The target was the DNA mismatch repair protein MutL from Aquifex aeolicus.

Target sequence: MKPTYEILGQMDETFILVKDSEYLYFVDQHLLEERINYEKLKDENLACRISVKAGQKLSEEKIRELIKTWRNLENPHVCPHGRPIYYKIPLREIYEKVGRNY

Starting nanobody, numbered sequentially along the chain: QVQLVESGGGLVQAGGSLRLSCTASGRTFSILSIAWFRQAPGKERDRVSAISLISGGTWYHDSVKGRFTISRDNAKNTVYLQMNSLKPEDTAVYYCAAILLASGKYSGKYDYWGQGTQVTVSS

Computed backbone of the complex, before any changes:
């Protein structure tokens, strides 16, 4: 993710939506938390058990801290079980689909 | 910076109940999770329960599972440990501890600790 980014919000208490100059990211809160807990605790069972369900609505400050932490992970791409933490769509693709230049 | 303050400890008869509280202050948005630890004299400090401040997911050590319940009240920045069916072996100083989201080192260590609260379970 580019150094300059914008947090667009939280969707379905499950995803954090973030964009930079090139991509729109859908970041899964559970898989992100699972990776954070794994890296900090070095215990896959504890990390998995404590990260079992979707969080409640998160404050804007908490969301900012989560995304900041995501950028600094050893592995920001997959959870400890191998599932992708995020999905990304090129902004150029979005614009092209609606007939606009990006 | 985060401060943690425990309360609710005391003397109770075996089979009784206590509820411990851990109130956080300062930059509470930065906390990933809070755990309760306990330490009896001459023993190592053991984690007994933990709760995520992201998802609300919980974890329990096998020795307390079914007897202890961890919960949170986000409005009060407080985590509770409800301890039921207490046994003399639960006698210890109980500590709450926090791990931060953005700590610079991934060492398995908790970043902040409370001062502890004594729990004594008599026969």
């Amino acid at each position: 993710m580019k150094p300059t980014y914008e947090i667009l919000g939280q969707m379905d208490e499950t995803f954090i939506l973030v964009k930079d100059s090139e991509y729109l990211y859908f970041v899964d809160q559970h898989l992100l938390e699972e990776r954070i807990n794994y890296e900090k605790l070095k215990d896959e069972n504890l990390a998995c058990r404590i990260s079992v369900k979707a969080g409640q609505k998160l404050s804007e400050e908490k969301i900012r801290e989560l995304i900041k932490t995501w950028r600094n992970l050893e592995n920001p791409h997959v959870c400890p079980h191998g599932r992708p933490i995020y999905y990304k769509i090129p902004l150029r693709e979005i614009y092209e689909k609606v007939g606009r230049n990006y | 910076q985060v401060q943690l303050v425990e309360s609710g400890g005391g003397l109770v008869q075996a089979g009784g109940s206590l509820r411990l509280s851990c109130t956080a202050s300062g930059r509470t948005f930065s906390i990933l999770s809070i755990a309760w630890f306990r330490q009896a004299p001459g023993k190592e400090r053991d984690r007994v329960s933990a709760i995520s401040l992201i998802s609300g997911g919980t974890w329990y050590h096998d020795s307390v599972k079914g007897r202890f319940t961890i919960s949170r009240d986000n409005a009060k920045n407080t985590v509770y440990l409800q301890m039921n069916s207490l046994k003399p072996e639960d006698t210890a100083v109980y500590y709450c501890a926090a791990i931060l989201l953005a700590s610079g080192k991934y060492s398995g260590k908790y970043d902040y600790w409370g001062q502890g609260t004594q729990v004594t379970v008599s026969s």

All structures and binding changes described here were computational predictions, not measurements.

The first step changed S to G at position 107, which left the nanobody a much stronger predicted binder. This CDR3 serine had made no steady contact, whereas the glycine formed a backbone-to-backbone hydrogen bond with target K40. Binder W59 also gained a hydrogen bond to target N45, the bond to target T69 passed from binder L101 to A102, and binder S103 lost its bond to target K40. Glycine's flexibility may have let the loop settle more closely against the target. The variant became the incumbent, the best design so far.

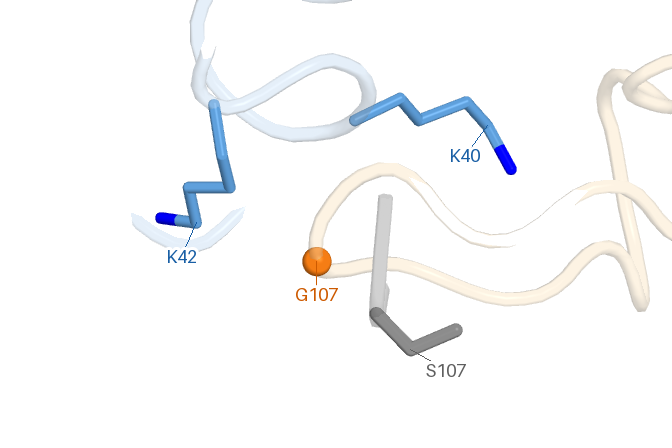
S to G at position 107 beside target K40 and K42, with the old side chain in gray, the new one in orange and target residues in blue. Throughout, dashed lines are the polar contacts of just the one model drawn; the text counts only contacts that most of the models share.

When the incumbent was given S to T at position 55 and G to S at position 107, its predicted affinity fell sharply. The variant could not be placed reliably on the target. In CDR2, S55 had hydrogen-bonded to target E33 and the backbone of target I50. Threonine's extra methyl group might have disturbed those bonds, but undoing the glycine could have explained much of the loss by itself. Both mutations were discarded.

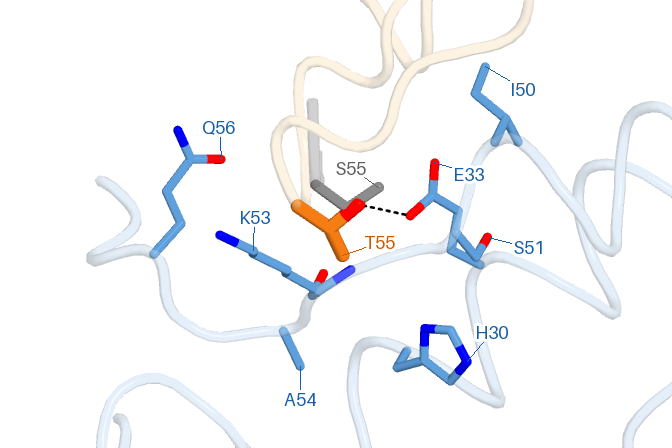
S to T at position 55 among target H30, E33, I50 and Q56.

With I to Y at position 31 and K to Y at position 105, modelled binding was greatly reduced. No dependable complex emerged. I31 in CDR1 had bonded to target K62 through its backbone, while K105 in CDR3 had only grazed target K40. Neither site had relied on side-chain packing against the target, so the contacts did not explain the loss. The incumbent was kept.

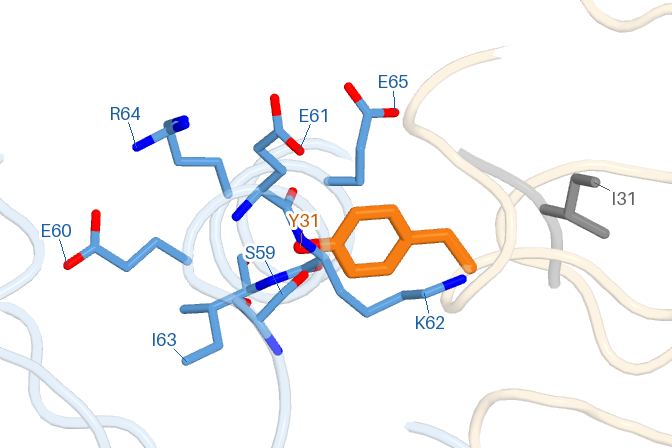
I to Y at position 31 near target E61, K62 and E65, with the variant laid onto the earlier design's pose.

Predicted affinity after T to M at position 58 turned out essentially unchanged. Both side chains at this CDR2 site merely brushed target R49 and I50, although binder R72 lost a hydrogen bond to target Q56. The position appeared too peripheral for a longer hydrophobic side chain to help, and the threonine stayed.

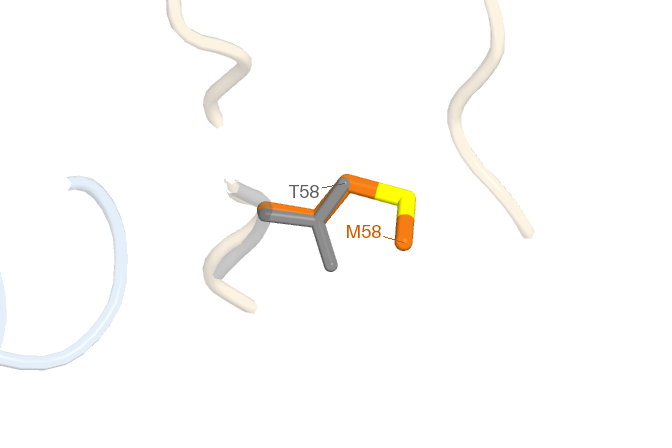
T to M at position 58, with no target residue near enough to be drawn.

The variant with I to D at position 54 and S to N at position 55 showed much weaker predicted binding. Its position on the target was uncertain. I54 had packed against target E33, K62 and L66, so an aspartate there would have put a negative charge beside a glutamate and a leucine. That mismatch was a plausible cause, although the asparagine could also have disrupted the bonds made by S55. Neither mutation was kept.

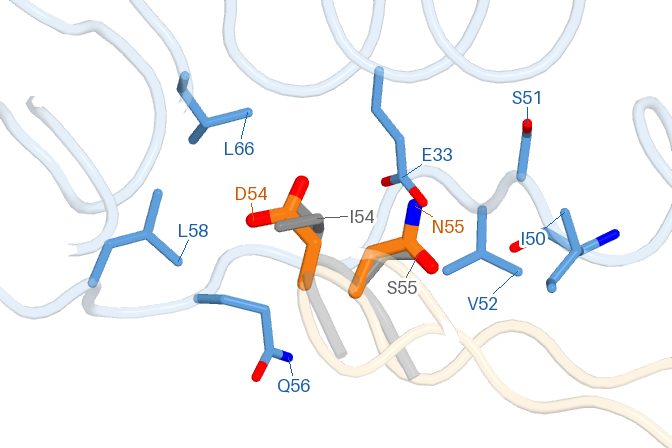
I to D at position 54 and S to N at position 55 near target E33, I50 and L66, with the variant laid onto the earlier design's pose.

Changing G to F at position 57 made the nanobody a weaker predicted binder. The CDR2 glycine had lain lightly against target R49, I50 and V52, and the new ring packed against target L46. However, binder S52 and S55 both lost contact with target I50, and the salt bridge from binder R27 to target E65 disappeared. The ring seemed to gain its contact by displacing its neighbors, and the glycine was retained.

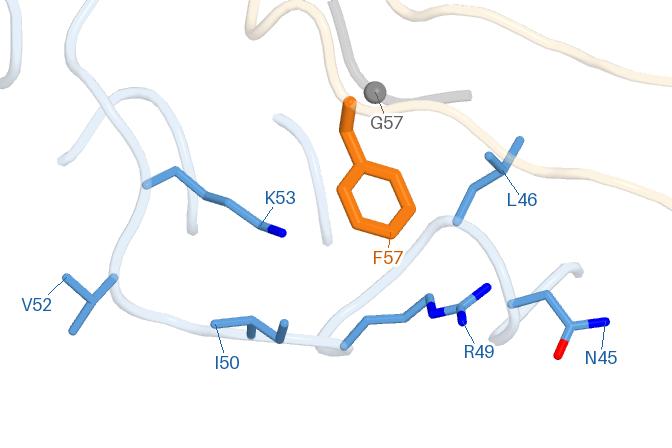
G to F at position 57 beside target L46, R49, I50 and V52.

Once the binder carried F to I at position 29 and S to F at position 52, its computed affinity dropped steeply. In CDR1, I29 kept the backbone bond to target K62 but no longer reached target E65. In CDR2, F52 packed against target N37, L41 and I50, yet gave up the serine's hydrogen bond to target E33. The bonds from binder S55 to target I50 and from binder W59 to target N45 were also lost. New contacts elsewhere apparently did not compensate, and the pair was dropped without either mutation being tested alone.

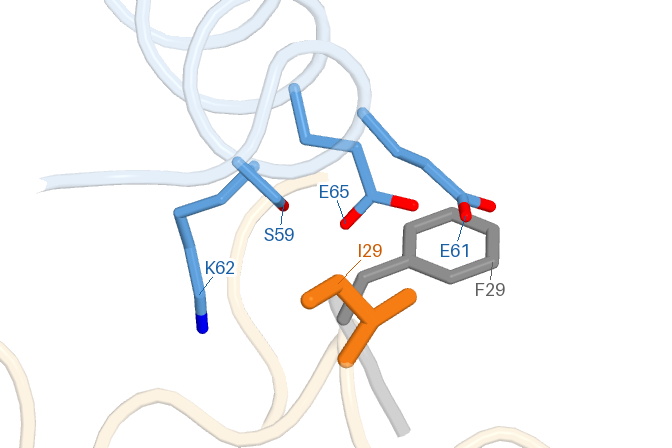
F to I at position 29 beside target E61, K62 and E65.

With G to M at position 57 and L to R at position 101, predicted binding was severely reduced. The modelled complex was unreliable. L101 in CDR3 had rested on target I36, E65 and L66, a partly hydrophobic patch that probably suited leucine better than a long, charged arginine. Methionine also added bulk where phenylalanine had already been unfavorable, so either mutation could have been responsible. The incumbent stood.

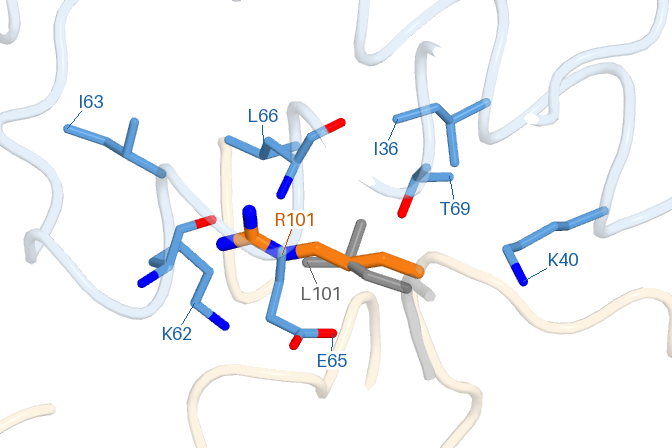
L to R at position 101 near target I36, K40, E65 and L66, with the variant laid onto the earlier design's pose.

Computed affinity following S to F at position 33 and L to P at position 100 came out far lower. The CDR1 serine had scarcely reached target I50, whereas F33 packed against target L41 and I50. P100 preserved the backbone bond to target K40, and the only contact lost was between binder F29 and target E65. These contacts did not account for so large a decline, though crowding by the ring or stiffening of CDR3 by proline was possible. Both mutations were set aside.

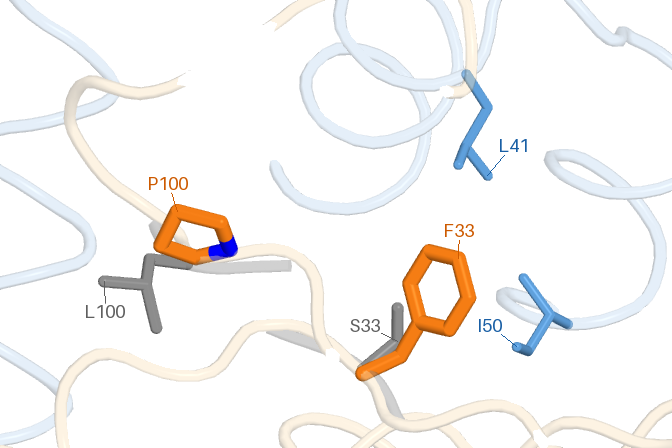
S to F at position 33 and L to P at position 100, with target L41 and I50.

The variant with S to Y at position 30 showed reduced binding in the prediction. Tyrosine packed against target E65 as serine had, but its CDR1 neighbors R27 and F29 lost their contacts with that glutamate, and binder R72 lost its bond to target Q56. The larger side chain may have shifted the loop while adding little of its own. The serine remained.

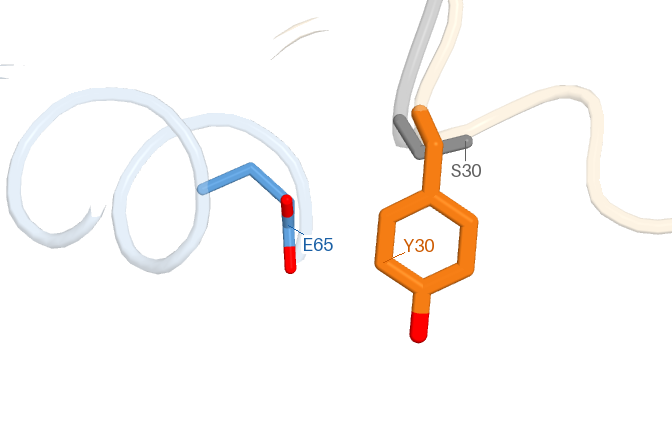
S to Y at position 30 beside target E65.

Changing Y to W at position 106 yielded a stronger predicted binder. The CDR3 tyrosine had packed against target E39 and K40, and tryptophan kept both contacts while reaching target T69, N72 and L73. Binder A102 gained packing on target T69, and binder S103 bonded to target E65. The broader ring probably covered enough extra surface to outweigh the loss of the bond from binder G107 to target K40 and of the contacts from binder R27 and F29 to target E65. This variant became the incumbent.

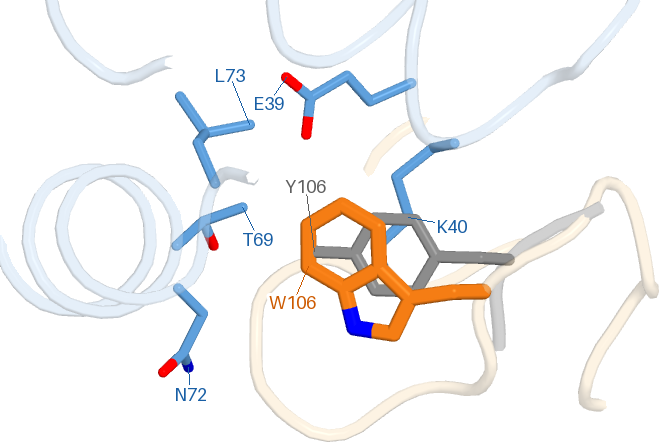
Y to W at position 106 among target E39, K40, T69, N72 and L73.

When I to V at position 54 and S to H at position 55 were added, predicted affinity rose. Valine still packed against target E33 and L66, though no longer against target K62. Histidine kept a hydrogen bond to target E33, added bonds to target Q29 and Q56, and packed against all three as well as target H30. Binder R27 and F29 regained target E65, while binder S103 lost its bonds to it. The histidine's wider reach was a likely source of the gain, but the two mutations were not separated. Both were carried into the new incumbent.

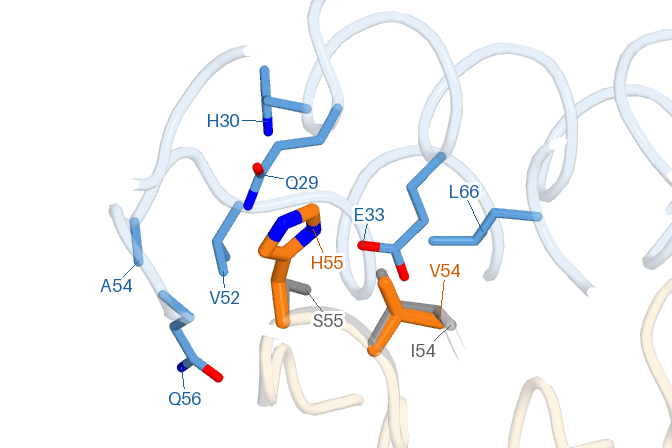
I to V at position 54 and S to H at position 55 among target Q29, H30, E33, Q56 and L66.

With L to Q at position 32, binding was expected to be much weaker. No trustworthy binding mode was found. The CDR1 leucine had packed against target I36 and K40, and a polar amide was probably a poor partner for the isoleucine and the lysine's hydrocarbon stem. The leucine was kept.

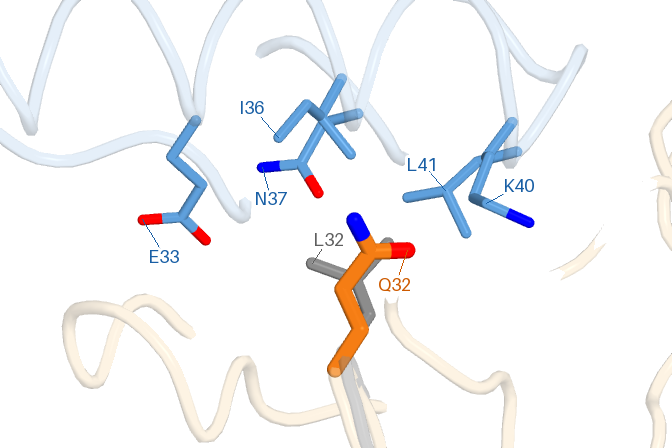
L to Q at position 32 near target I36, N37 and K40, with the variant laid onto the earlier design's pose.

Modelled affinity after A to N at position 102 and S to P at position 103 turned out far lower. The variant had no well-defined placement on the target. A102 had packed against target K68 and bonded through its backbone to target T69, while S103 had been in only marginal contact with target E65. A larger side chain or a rigid proline could each have distorted this part of CDR3, and neither was adopted.

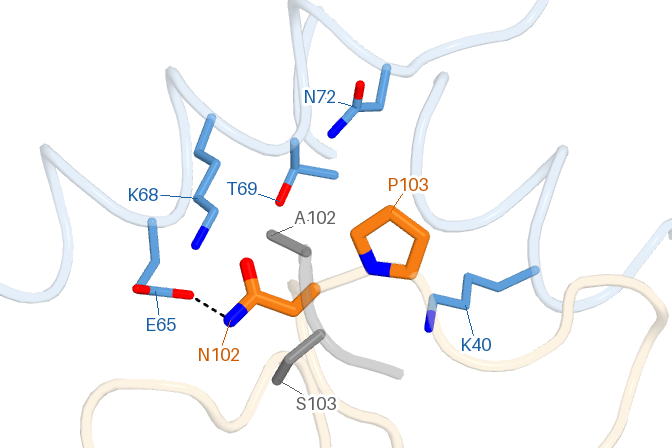
A to N at position 102 and S to P at position 103 near target E65, K68, T69 and N72.

The variant with H to F at position 55 showed about the same predicted binding. Phenylalanine lost the side-chain hydrogen bonds to target Q29 and E33 but still packed against both and target Q56, kept the backbone bond to Q56, and reached target A54 and L58. This suggested that a ring filling the site mattered more than those polar bonds. The incumbent retained histidine.

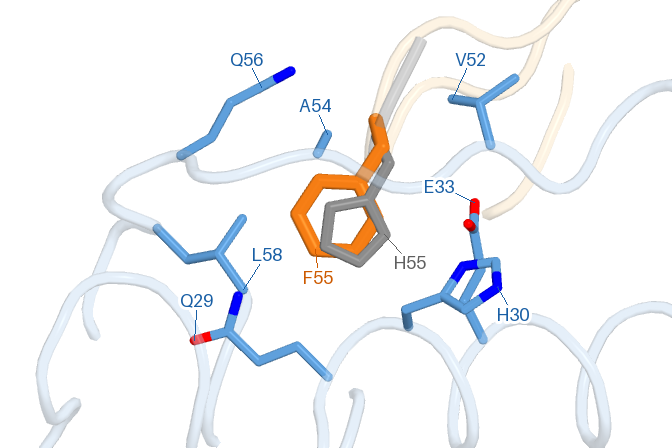
H to F at position 55 among target Q29, E33, A54, Q56 and L58.

Changing F to D at position 29 and A to N at position 102 left a weaker predicted binder. D29 hydrogen-bonded to target S59 but lost packing on target E65 and placed a negative charge beside target E61. N102 formed hydrogen bonds with target E65 and T69, while binder W106 lost contact with target N72. The added bonds apparently did not offset the lost packing and possible repulsion, and both mutations were discarded. Because N102 was compatible with a defined complex here, proline was the likelier disruptor in the earlier pairing.

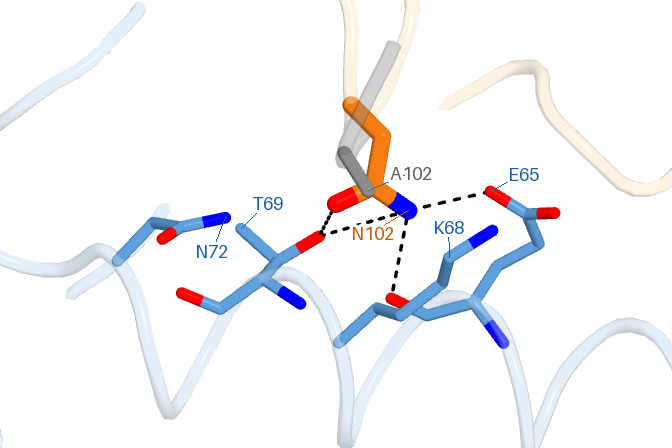
A to N at position 102 beside target E65, K68, T69 and N72.

When the binder carried V to K at position 54, its expected affinity fell sharply. The complex could no longer be modelled with confidence. Valine had packed against target E33 and L66. Lysine might have paired with the glutamate, but it also brought length and charge close to target L66 and K62. Together with the earlier aspartate variant, this suggested that the site preferred a compact hydrophobic residue to either charge. The valine stayed.

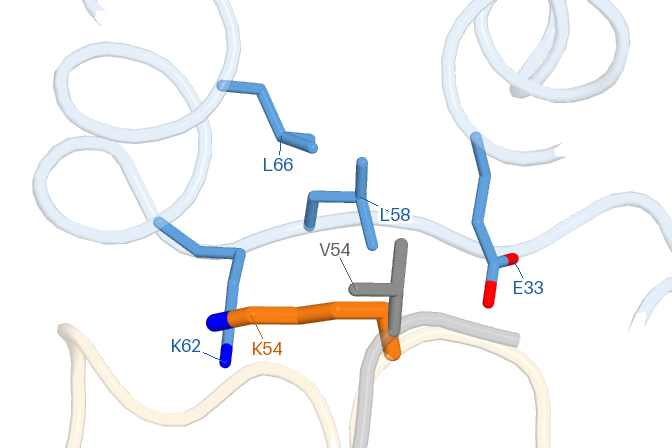
V to K at position 54 near target E33, L58, K62 and L66, with the variant laid onto the earlier design's pose.

The best design overall combined I to V at position 54, S to H at position 55, Y to W at position 106 and S to G at position 107. Its interface was modelled with confidence, and its predicted binding was far stronger than that of the starting nanobody.

Final sequence: QVQLVESGGGLVQAGGSLRLSCTASGRTFSILSIAWFRQAPGKERDRVSAISLVHGGTWYHDSVKGRFTISRDNAKNTVYLQMNSLKPEDTAVYYCAAILLASGKWGGKYDYWGQGTQVTVSS

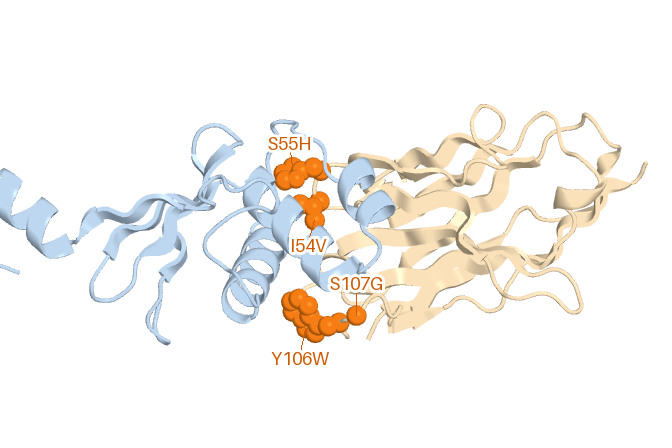
The final complex, with the target in pale blue, the binder in pale orange and the side chains that differ from the start as orange spheres.

Overall, the predictions favored a binder that packed against the target's helices with all three CDRs. In CDR3, they favored glycine at position 107 and a broad aromatic at position 106, spanning target E39, K40, T69, N72 and L73, while the loop's backbone bonded to target K40 and T69. Hydrophobic side chains appeared to suit binder positions 32 and 101, against target I36, and position 54, against target L66. Position 55 accepted either histidine or phenylalanine beside target Q29, E33 and Q56. Binder F29 on target E61 and E65, S52 bonded to target E33, and W59 on target L46 and R49 supported the rest of the interface.

The predictions disfavored glutamine at position 32, lysine at position 54 and bulky rings at positions 30 and 57. Variants with charges at positions 29 or 101, phenylalanine at positions 33 or 52, or proline in CDR3 also fared poorly, although each carried a second mutation. Extra contacts alone did not ensure a predicted gain, particularly when they came at the expense of established ones.